Interviewer: What is the target, and where is the site?

Designer: It is a HEAT repeat domain-containing protein from Actinomycetes. The binder, an antibody Fv, sits against a mostly helical surface with a hydrophobic patch and an acidic stretch. Every structure and binding verdict here comes from computation, not measurement.

Interviewer: The target sequence is: MHLEESDPVDPATVLNWQDASTLRWTARPEEVDAAFGRGEPLVGVAVIALALNHADADTILPRVGRALEAKDPEIRRQGVIALAHVARLHRTVDRRCLDLLRDCPRGNEADDDLWSFVAHRRLPWWLWRHHLTERLTWLLRDRWRG

The starting design is: VH: QVQLQESGPGLVKPSETLSLTCTVSGFSIFFGAWHWVRQAPGKGLEWLGVIGFFGMTRYNTPFTSRLTISVDTSKNQFSLKLSSVTAADTAVYYCARSKSPFLLHWGQGTLVTVSS VL: EIVLTQSPDFQSVTPKEKVTITCRASQSIGVSLHWYQQKPDQSPKLLIKHISTLMSGIPSRFSGSGSGTDFTLTINSLEAEDAATYYCQQGLELPYTFGQGTKLEIK

In silico complex, binder last:
Amino acid sequence: MHLEESDPVDPATVLNWQDASTLRWTARPEEVDAAFGRGEPLVGVAVIALALNHADADTILPRVGRALEAKDPEIRRQGVIALAHVARLHRTVDRRCLDLLRDCPRGNEADDDLWSFVAHRRLPWWLWRHHLTERLTWLLRDRWRG
Amino acid sequence: QVQLQESGPGLVKPSETLSLTCTVSGFSIFFGAWHWVRQAPGKGLEWLGVIGFFGMTRYNTPFTSRLTISVDTSKNQFSLKLSSVTAADTAVYYCARSKSPFLLHWGQGTLVTVSS
Amino acid sequence: EIVLTQSPDFQSVTPKEKVTITCRASQSIGVSLHWYQQKPDQSPKLLIKHISTLMSGIPSRFSGSGSGTDFTLTINSLEAEDAATYYCQQGLELPYTFGQGTKLEIK
């Protein structure tokens, strides 16, 4: 039994853009691109599904970037979740997604998964600063308490 | 803030199915990864499994034939069923949320005793 | 699966002393090594993430170090409230695995 597979239904079968649970089967980047073009409110859920279902990070990452730059803050949040999955499953990231992630609030799932799964020399200074600052803040607080 | 609470019977007869529910507040269960961990009395922590995005599951190898983790999005709950239990399944059962790759939020734990 | 072996299993310690707990992984786990503190009759609490990053509210007397397969939790000046069982956990891959635990008691 696998984390990403609990039901052996063919992923090419049916997407209902009114029902988030059916978007689990999103596996084709063209379907995600078309959903962005139509302005589907659930497109960020489909980006997460693509990150979970597709084998090629170079195909996934452009759609993650598109979610990260979306005007809808919920879609941007879903882009962060998708990026975390790419970091965990593919051990990689691209510069565009890193640049877009910089503008998101710190302490999100992608911040942690990039730190866990991607080589640190590939990560930007603002992410190193976040993790170092988190540690420094607790050291200063403890000094005040004795 | 995210809170988790286990509920279910504290006593289960051998060979029956252990069934627990974790109620989640402060976070939509649809978007998280939700774990069960157990601890036999006086023993260490044992990871049982996870249910993630879209209800995708992964179980620890010894439990693959007996364990089912499921989610009820409408109640913001996830659950554990462990079939064919024996005294070796007596433990405190914890539900937890990962902020991958670590378990950040934990329930209080519930003791389940397998006894005739 | 990745096996984590802690040492020691048990240690009785005088307050104010330095305590060192080790965790050895059966294979390299990168930075995906996390430490939990569990006090009697309580749930585990995440103490340190990513080898060395202290969680909110954890005193600076706790520190973590290591790399690859060998990791250390250090308590530089033990307090009575630190009496607990400590677990390491790897998060590199599923199934997540824990060390067997290290129980600290105050003498």

How are residues named?

Designer: H: and L: mark the binder's heavy and light chains, and target residues have no prefix. Numbering is sequential along each chain.

Interviewer: Does H:lysine 99 to arginine represent an improvement?

Designer: No, predicted binding is neither better nor worse, so lysine stays. Both side chains form a salt bridge with Asp112, hydrogen-bond to the Gly107 backbone and lie against Asn108 and Glu109. Either positive charge seems to suit this acidic stretch.

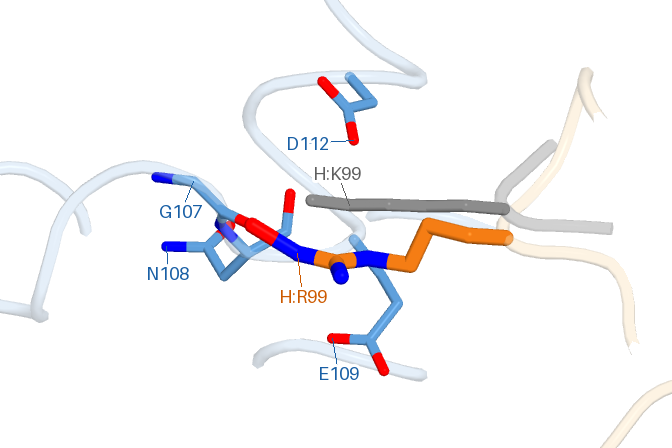
H:lysine 99 to arginine near Gly107, Glu109 and Asp112, with the old side chain gray, the new one orange and target residues blue. In every panel, a dashed line is a polar contact in that particular model; the text follows the consensus of the predictions, so the two can differ.

Interviewer: Suppose L:histidine 50 to valine and L:methionine 55 to alanine are introduced. What happens?

Designer: Binding is predicted to weaken sharply. L:His50 rests against Asp112 and Trp115 and hydrogen-bonds to Ser116, while L:Met55 only grazes Trp138. The mutant cannot be placed reliably. Valine's inability to make that hydrogen bond may matter, but neither substitution is isolated.

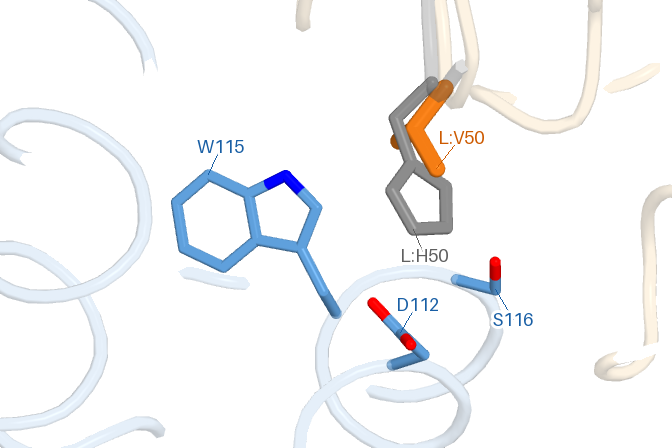
L:histidine 50 to valine, overlaid on the earlier pose, with Asp112, Trp115 and Ser116.

Interviewer: Briefly, H:phenylalanine 54 to tyrosine with H:arginine 58 to methionine?

Designer: That greatly impairs predicted binding, leaving no trustworthy complex. H:Phe54 nestles among Leu23, Arg24, Val45, Ala49 and Leu52, whereas H:Arg58 has no stable contact. A hydroxyl may be unwelcome in that largely nonpolar patch, though either change could be responsible.

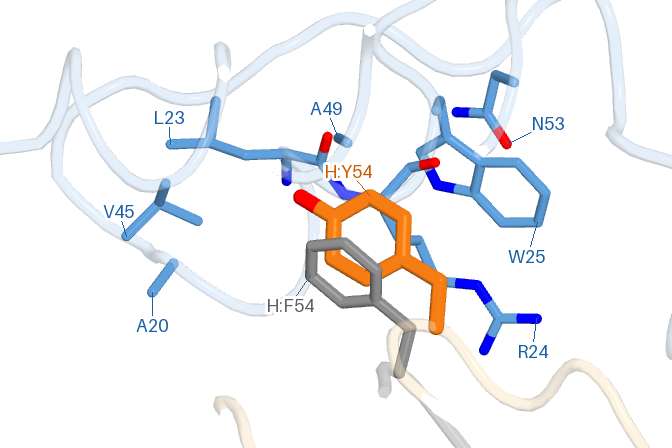
H:phenylalanine 54 to tyrosine among Leu23, Arg24, Val45 and Ala49.

Interviewer: Does it bind better with H:threonine 57 to asparagine and H:tyrosine 59 to tryptophan?

Designer: No, it is predicted to be far worse, and its placement is uncertain. Neither original residue touches the target consistently, so contacts do not explain the loss.

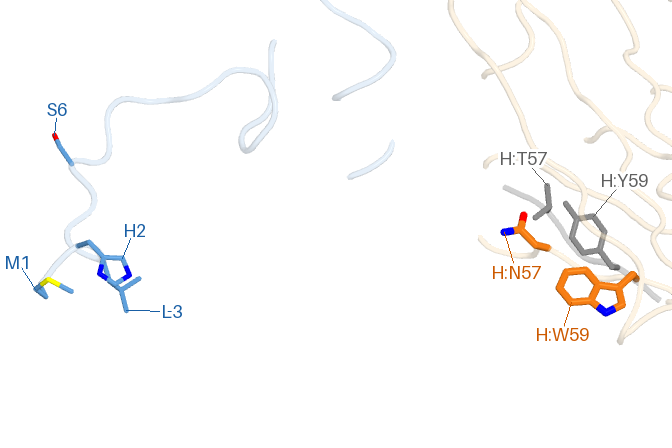
H:threonine 57 to asparagine and H:tyrosine 59 to tryptophan, with Met1, His2 and Leu3.

Interviewer: What is your verdict on H:phenylalanine 30 to leucine with L:leucine 94 to isoleucine?

Designer: Unfavourable; computed binding falls steeply, and no dependable arrangement emerges. H:Phe30 covers Ala20 and Val45, while L:Leu94 has no lasting contact. A smaller side chain at H:30 may cover them poorly, but the pair cannot be disentangled.

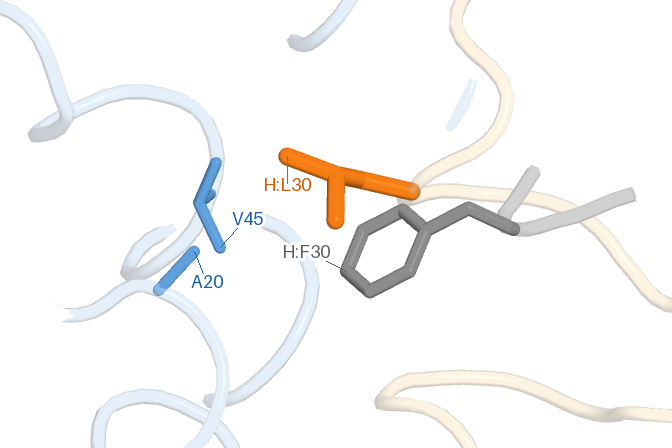
H:phenylalanine 30 to leucine beside Ala20 and Val45.

Interviewer: Is H:methionine 56 to arginine an improvement?

Designer: Yes, a predicted improvement, and it becomes the best design so far. In the second heavy-chain loop, methionine touches Leu3 and Leu52. Arginine gives up Leu3, keeps Leu52 and hydrogen-bonds to Asn53, suggesting that a long stem with a polar tip suits this edge of the patch.

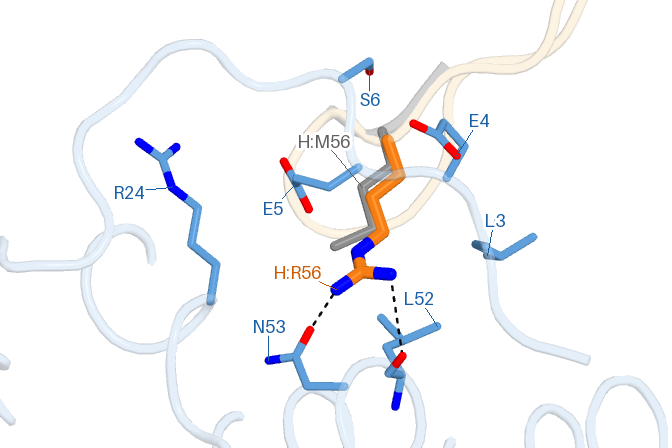
H:methionine 56 to arginine near Leu3, Leu52 and Asn53.

Interviewer: Suppose H:proline 101 to tryptophan comes next?

Designer: Binding is expected to weaken, so the mutant is set aside. Proline, in the third heavy-chain loop, meets Ser116 and Phe117. Tryptophan keeps Phe117 and reaches Met1 and Arg88, but leaves Ser116. H:Phe102 loses Asp112 as H:Ser100 gains a hydrogen bond to it, so the bulk may shift the loop.

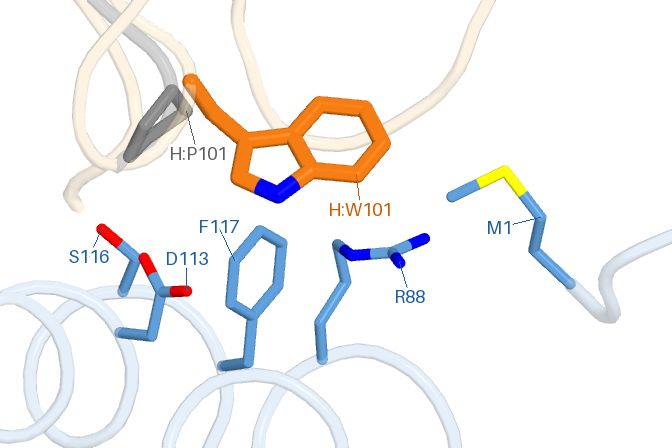
H:proline 101 to tryptophan with Met1, Arg88, Ser116 and Phe117.

Interviewer: In short, H:phenylalanine 54 to isoleucine and binding?

Designer: It impairs it, by prediction. The ring spans Arg24, Val45, Ala49 and Leu52, but isoleucine holds only Arg24, adding a hydrogen bond from its own backbone. Hydrophobicity without the ring's reach appears insufficient.

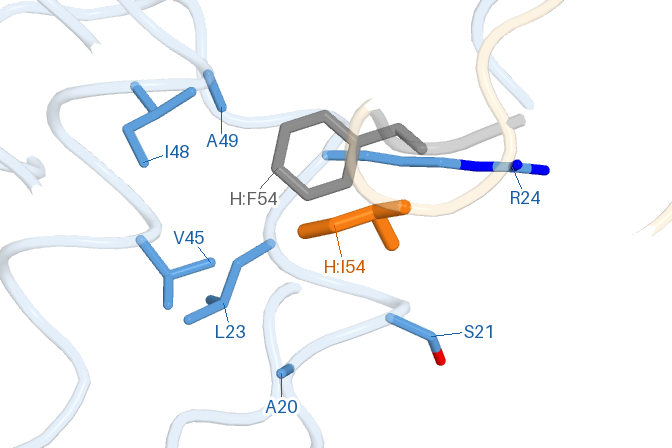
H:phenylalanine 54 to isoleucine near Arg24, Val45 and Ala49.

Interviewer: Is binding better with H:phenylalanine 53 to aspartate plus H:proline 101 to tryptophan?

Designer: No, it is modelled as worse. H:Phe53 lies against Ile48, Ile81 and His85, whereas aspartate only hydrogen-bonds to His85. Tryptophan again trades Ser116 for Met1 and Arg88. Neither is carried forward from this mutant.

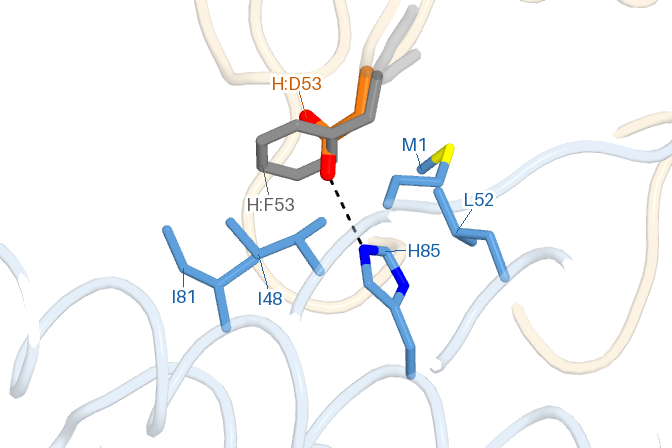
H:phenylalanine 53 to aspartate with Met1, Ile48, Ile81 and His85.

Interviewer: And the verdict on H:phenylalanine 53 to aspartate alone?

Designer: Neutral; predicted binding is flat, so phenylalanine stays. Aspartate again bonds to His85, and L:Ser32 gains a hydrogen bond to the Ser116 backbone, perhaps offsetting the lost packing. This points to tryptophan as the likelier burden in the previous pair.

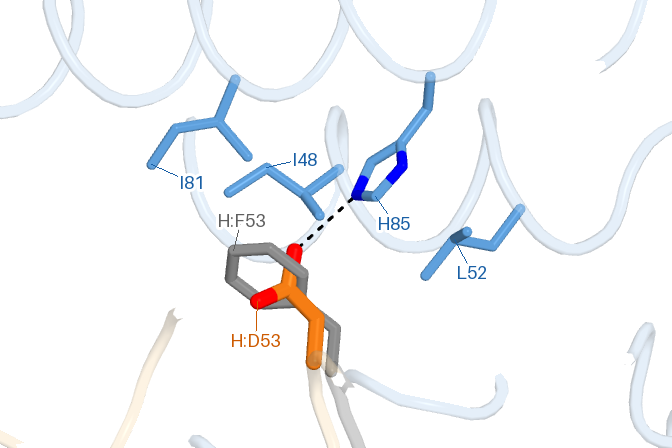
H:phenylalanine 53 to aspartate beside Ile48, Leu52, Ile81 and His85.

Interviewer: Do H:arginine 58 to glutamate and L:serine 32 to threonine represent an improvement?

Designer: Yes, predicted binding improves, and both are kept. Arginine only brushes His2, Leu3 and Glu4, and glutamate makes no persistent contact. Threonine settles against Ser116, which serine scarcely reaches, while L:Leu92 loses Phe117. The added methyl may tighten the fit, but the credit belongs to the pair.

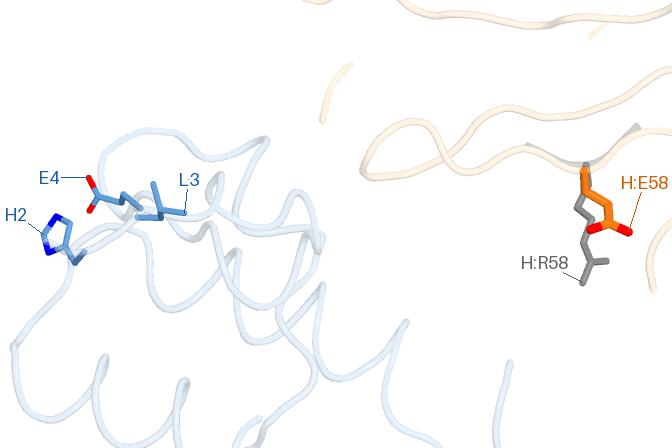
H:arginine 58 to glutamate with His2, Leu3 and Glu4.

Interviewer: What would happen with H:phenylalanine 53 to isoleucine?

Designer: Binding is expected to improve, making this the best design so far. Isoleucine keeps Ile48 and drops Ile81 and His85. H:Phe30 gains Ala20, and H:Phe31 gains Val45 and Ile48, so the smaller residue may let neighbouring rings settle in. That apparently outweighs H:Arg56 losing a hydrogen bond to the Leu52 backbone and L:Val31 losing His120.

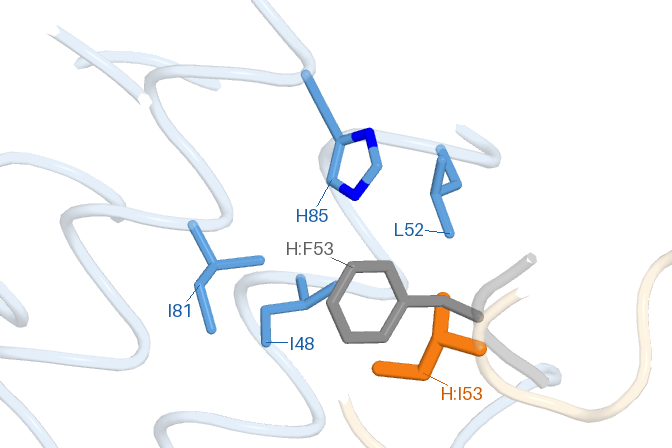
H:phenylalanine 53 to isoleucine near Ile48, Ile81 and His85.

Interviewer: Does it bind better with H:proline 101 to tryptophan and L:tyrosine 96 to leucine?

Designer: Yes, better in the predictions, and both carry forward. Tryptophan exchanges Ser116 and Phe117 for Arg88, H:Ser100 gains a hydrogen bond to the Asp112 backbone, and L:Val31 regains His120. Neither residue at L:96 steadily touches the target. Since tryptophan alone fares worse in an earlier design, leucine may make room for it, or the intervening substitutions may matter.

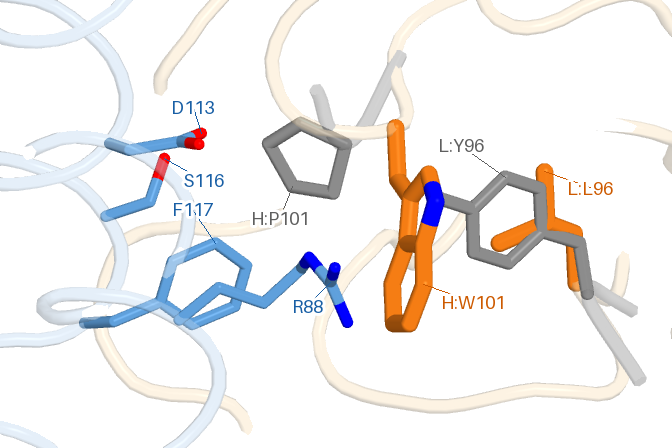
H:proline 101 to tryptophan and L:tyrosine 96 to leucine, with Arg88, Ser116 and Phe117.

Interviewer: What is the verdict on L:threonine 32 to histidine with L:histidine 50 to phenylalanine?

Designer: Strongly unfavourable; predicted binding plunges, and no credible complex remains. L:Thr32 presses on Ser116, and L:His50 hydrogen-bonds to it while touching Asp112 and Trp115. Crowding or losing that bond could explain this, but their effects are not separated.

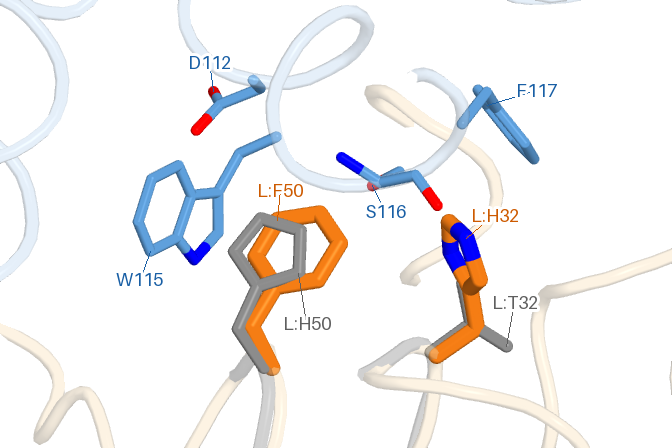
L:threonine 32 to histidine and L:histidine 50 to phenylalanine, overlaid on the earlier pose, with Asp112, Trp115 and Ser116.

Interviewer: Which design is best overall?

Designer: The one combining H:Ile53, H:Arg56, H:Glu58, H:Trp101, L:Thr32 and L:Leu96. It is predicted to bind far better than the start, with a confidently modelled interface. Its sequence is: VH: QVQLQESGPGLVKPSETLSLTCTVSGFSIFFGAWHWVRQAPGKGLEWLGVIGIFGRTEYNTPFTSRLTISVDTSKNQFSLKLSSVTAADTAVYYCARSKSWFLLHWGQGTLVTVSS VL: EIVLTQSPDFQSVTPKEKVTITCRASQSIGVTLHWYQQKPDQSPKLLIKHISTLMSGIPSRFSGSGSGTDFTLTINSLEAEDAATYYCQQGLELPLTFGQGTKLEIK

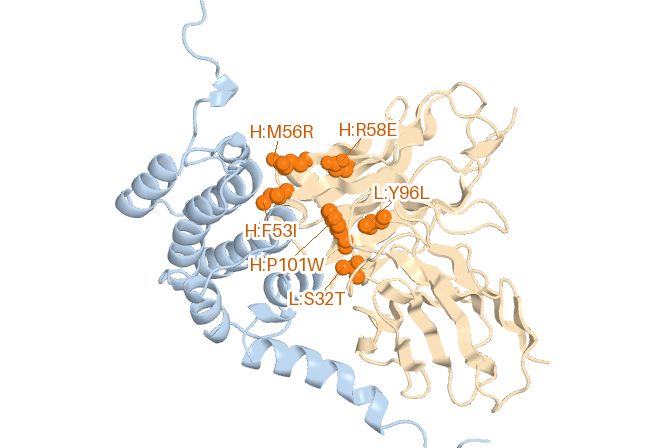
The final complex, target pale blue and binder pale orange, with side chains that differ from the start as orange spheres.

Interviewer: What does this target want from a binder?

Designer: On the hydrophobic patch around Val45, Ile48 and Leu52, the predictions favour phenylalanines at H:30, H:31 and H:54, a smaller isoleucine at H:53, and arginine at H:56 reaching Asn53. Around Asp112 and Ser116, they favour positive charges at H:99 and L:49, hydrogen bonding from H:Ser100 and L:His50, and compact packing at L:32. Tryptophan at H:101, against Arg88, is favoured only in the final combination.

They argue against swapping the H:54 ring for a shorter side chain. More tentatively, because the evidence comes from pairs, avoid tyrosine there, shrinking H:Phe30, making L:50 nonpolar, or assuming H:Thr57 and H:Tyr59 are free to change because they lack steady contacts.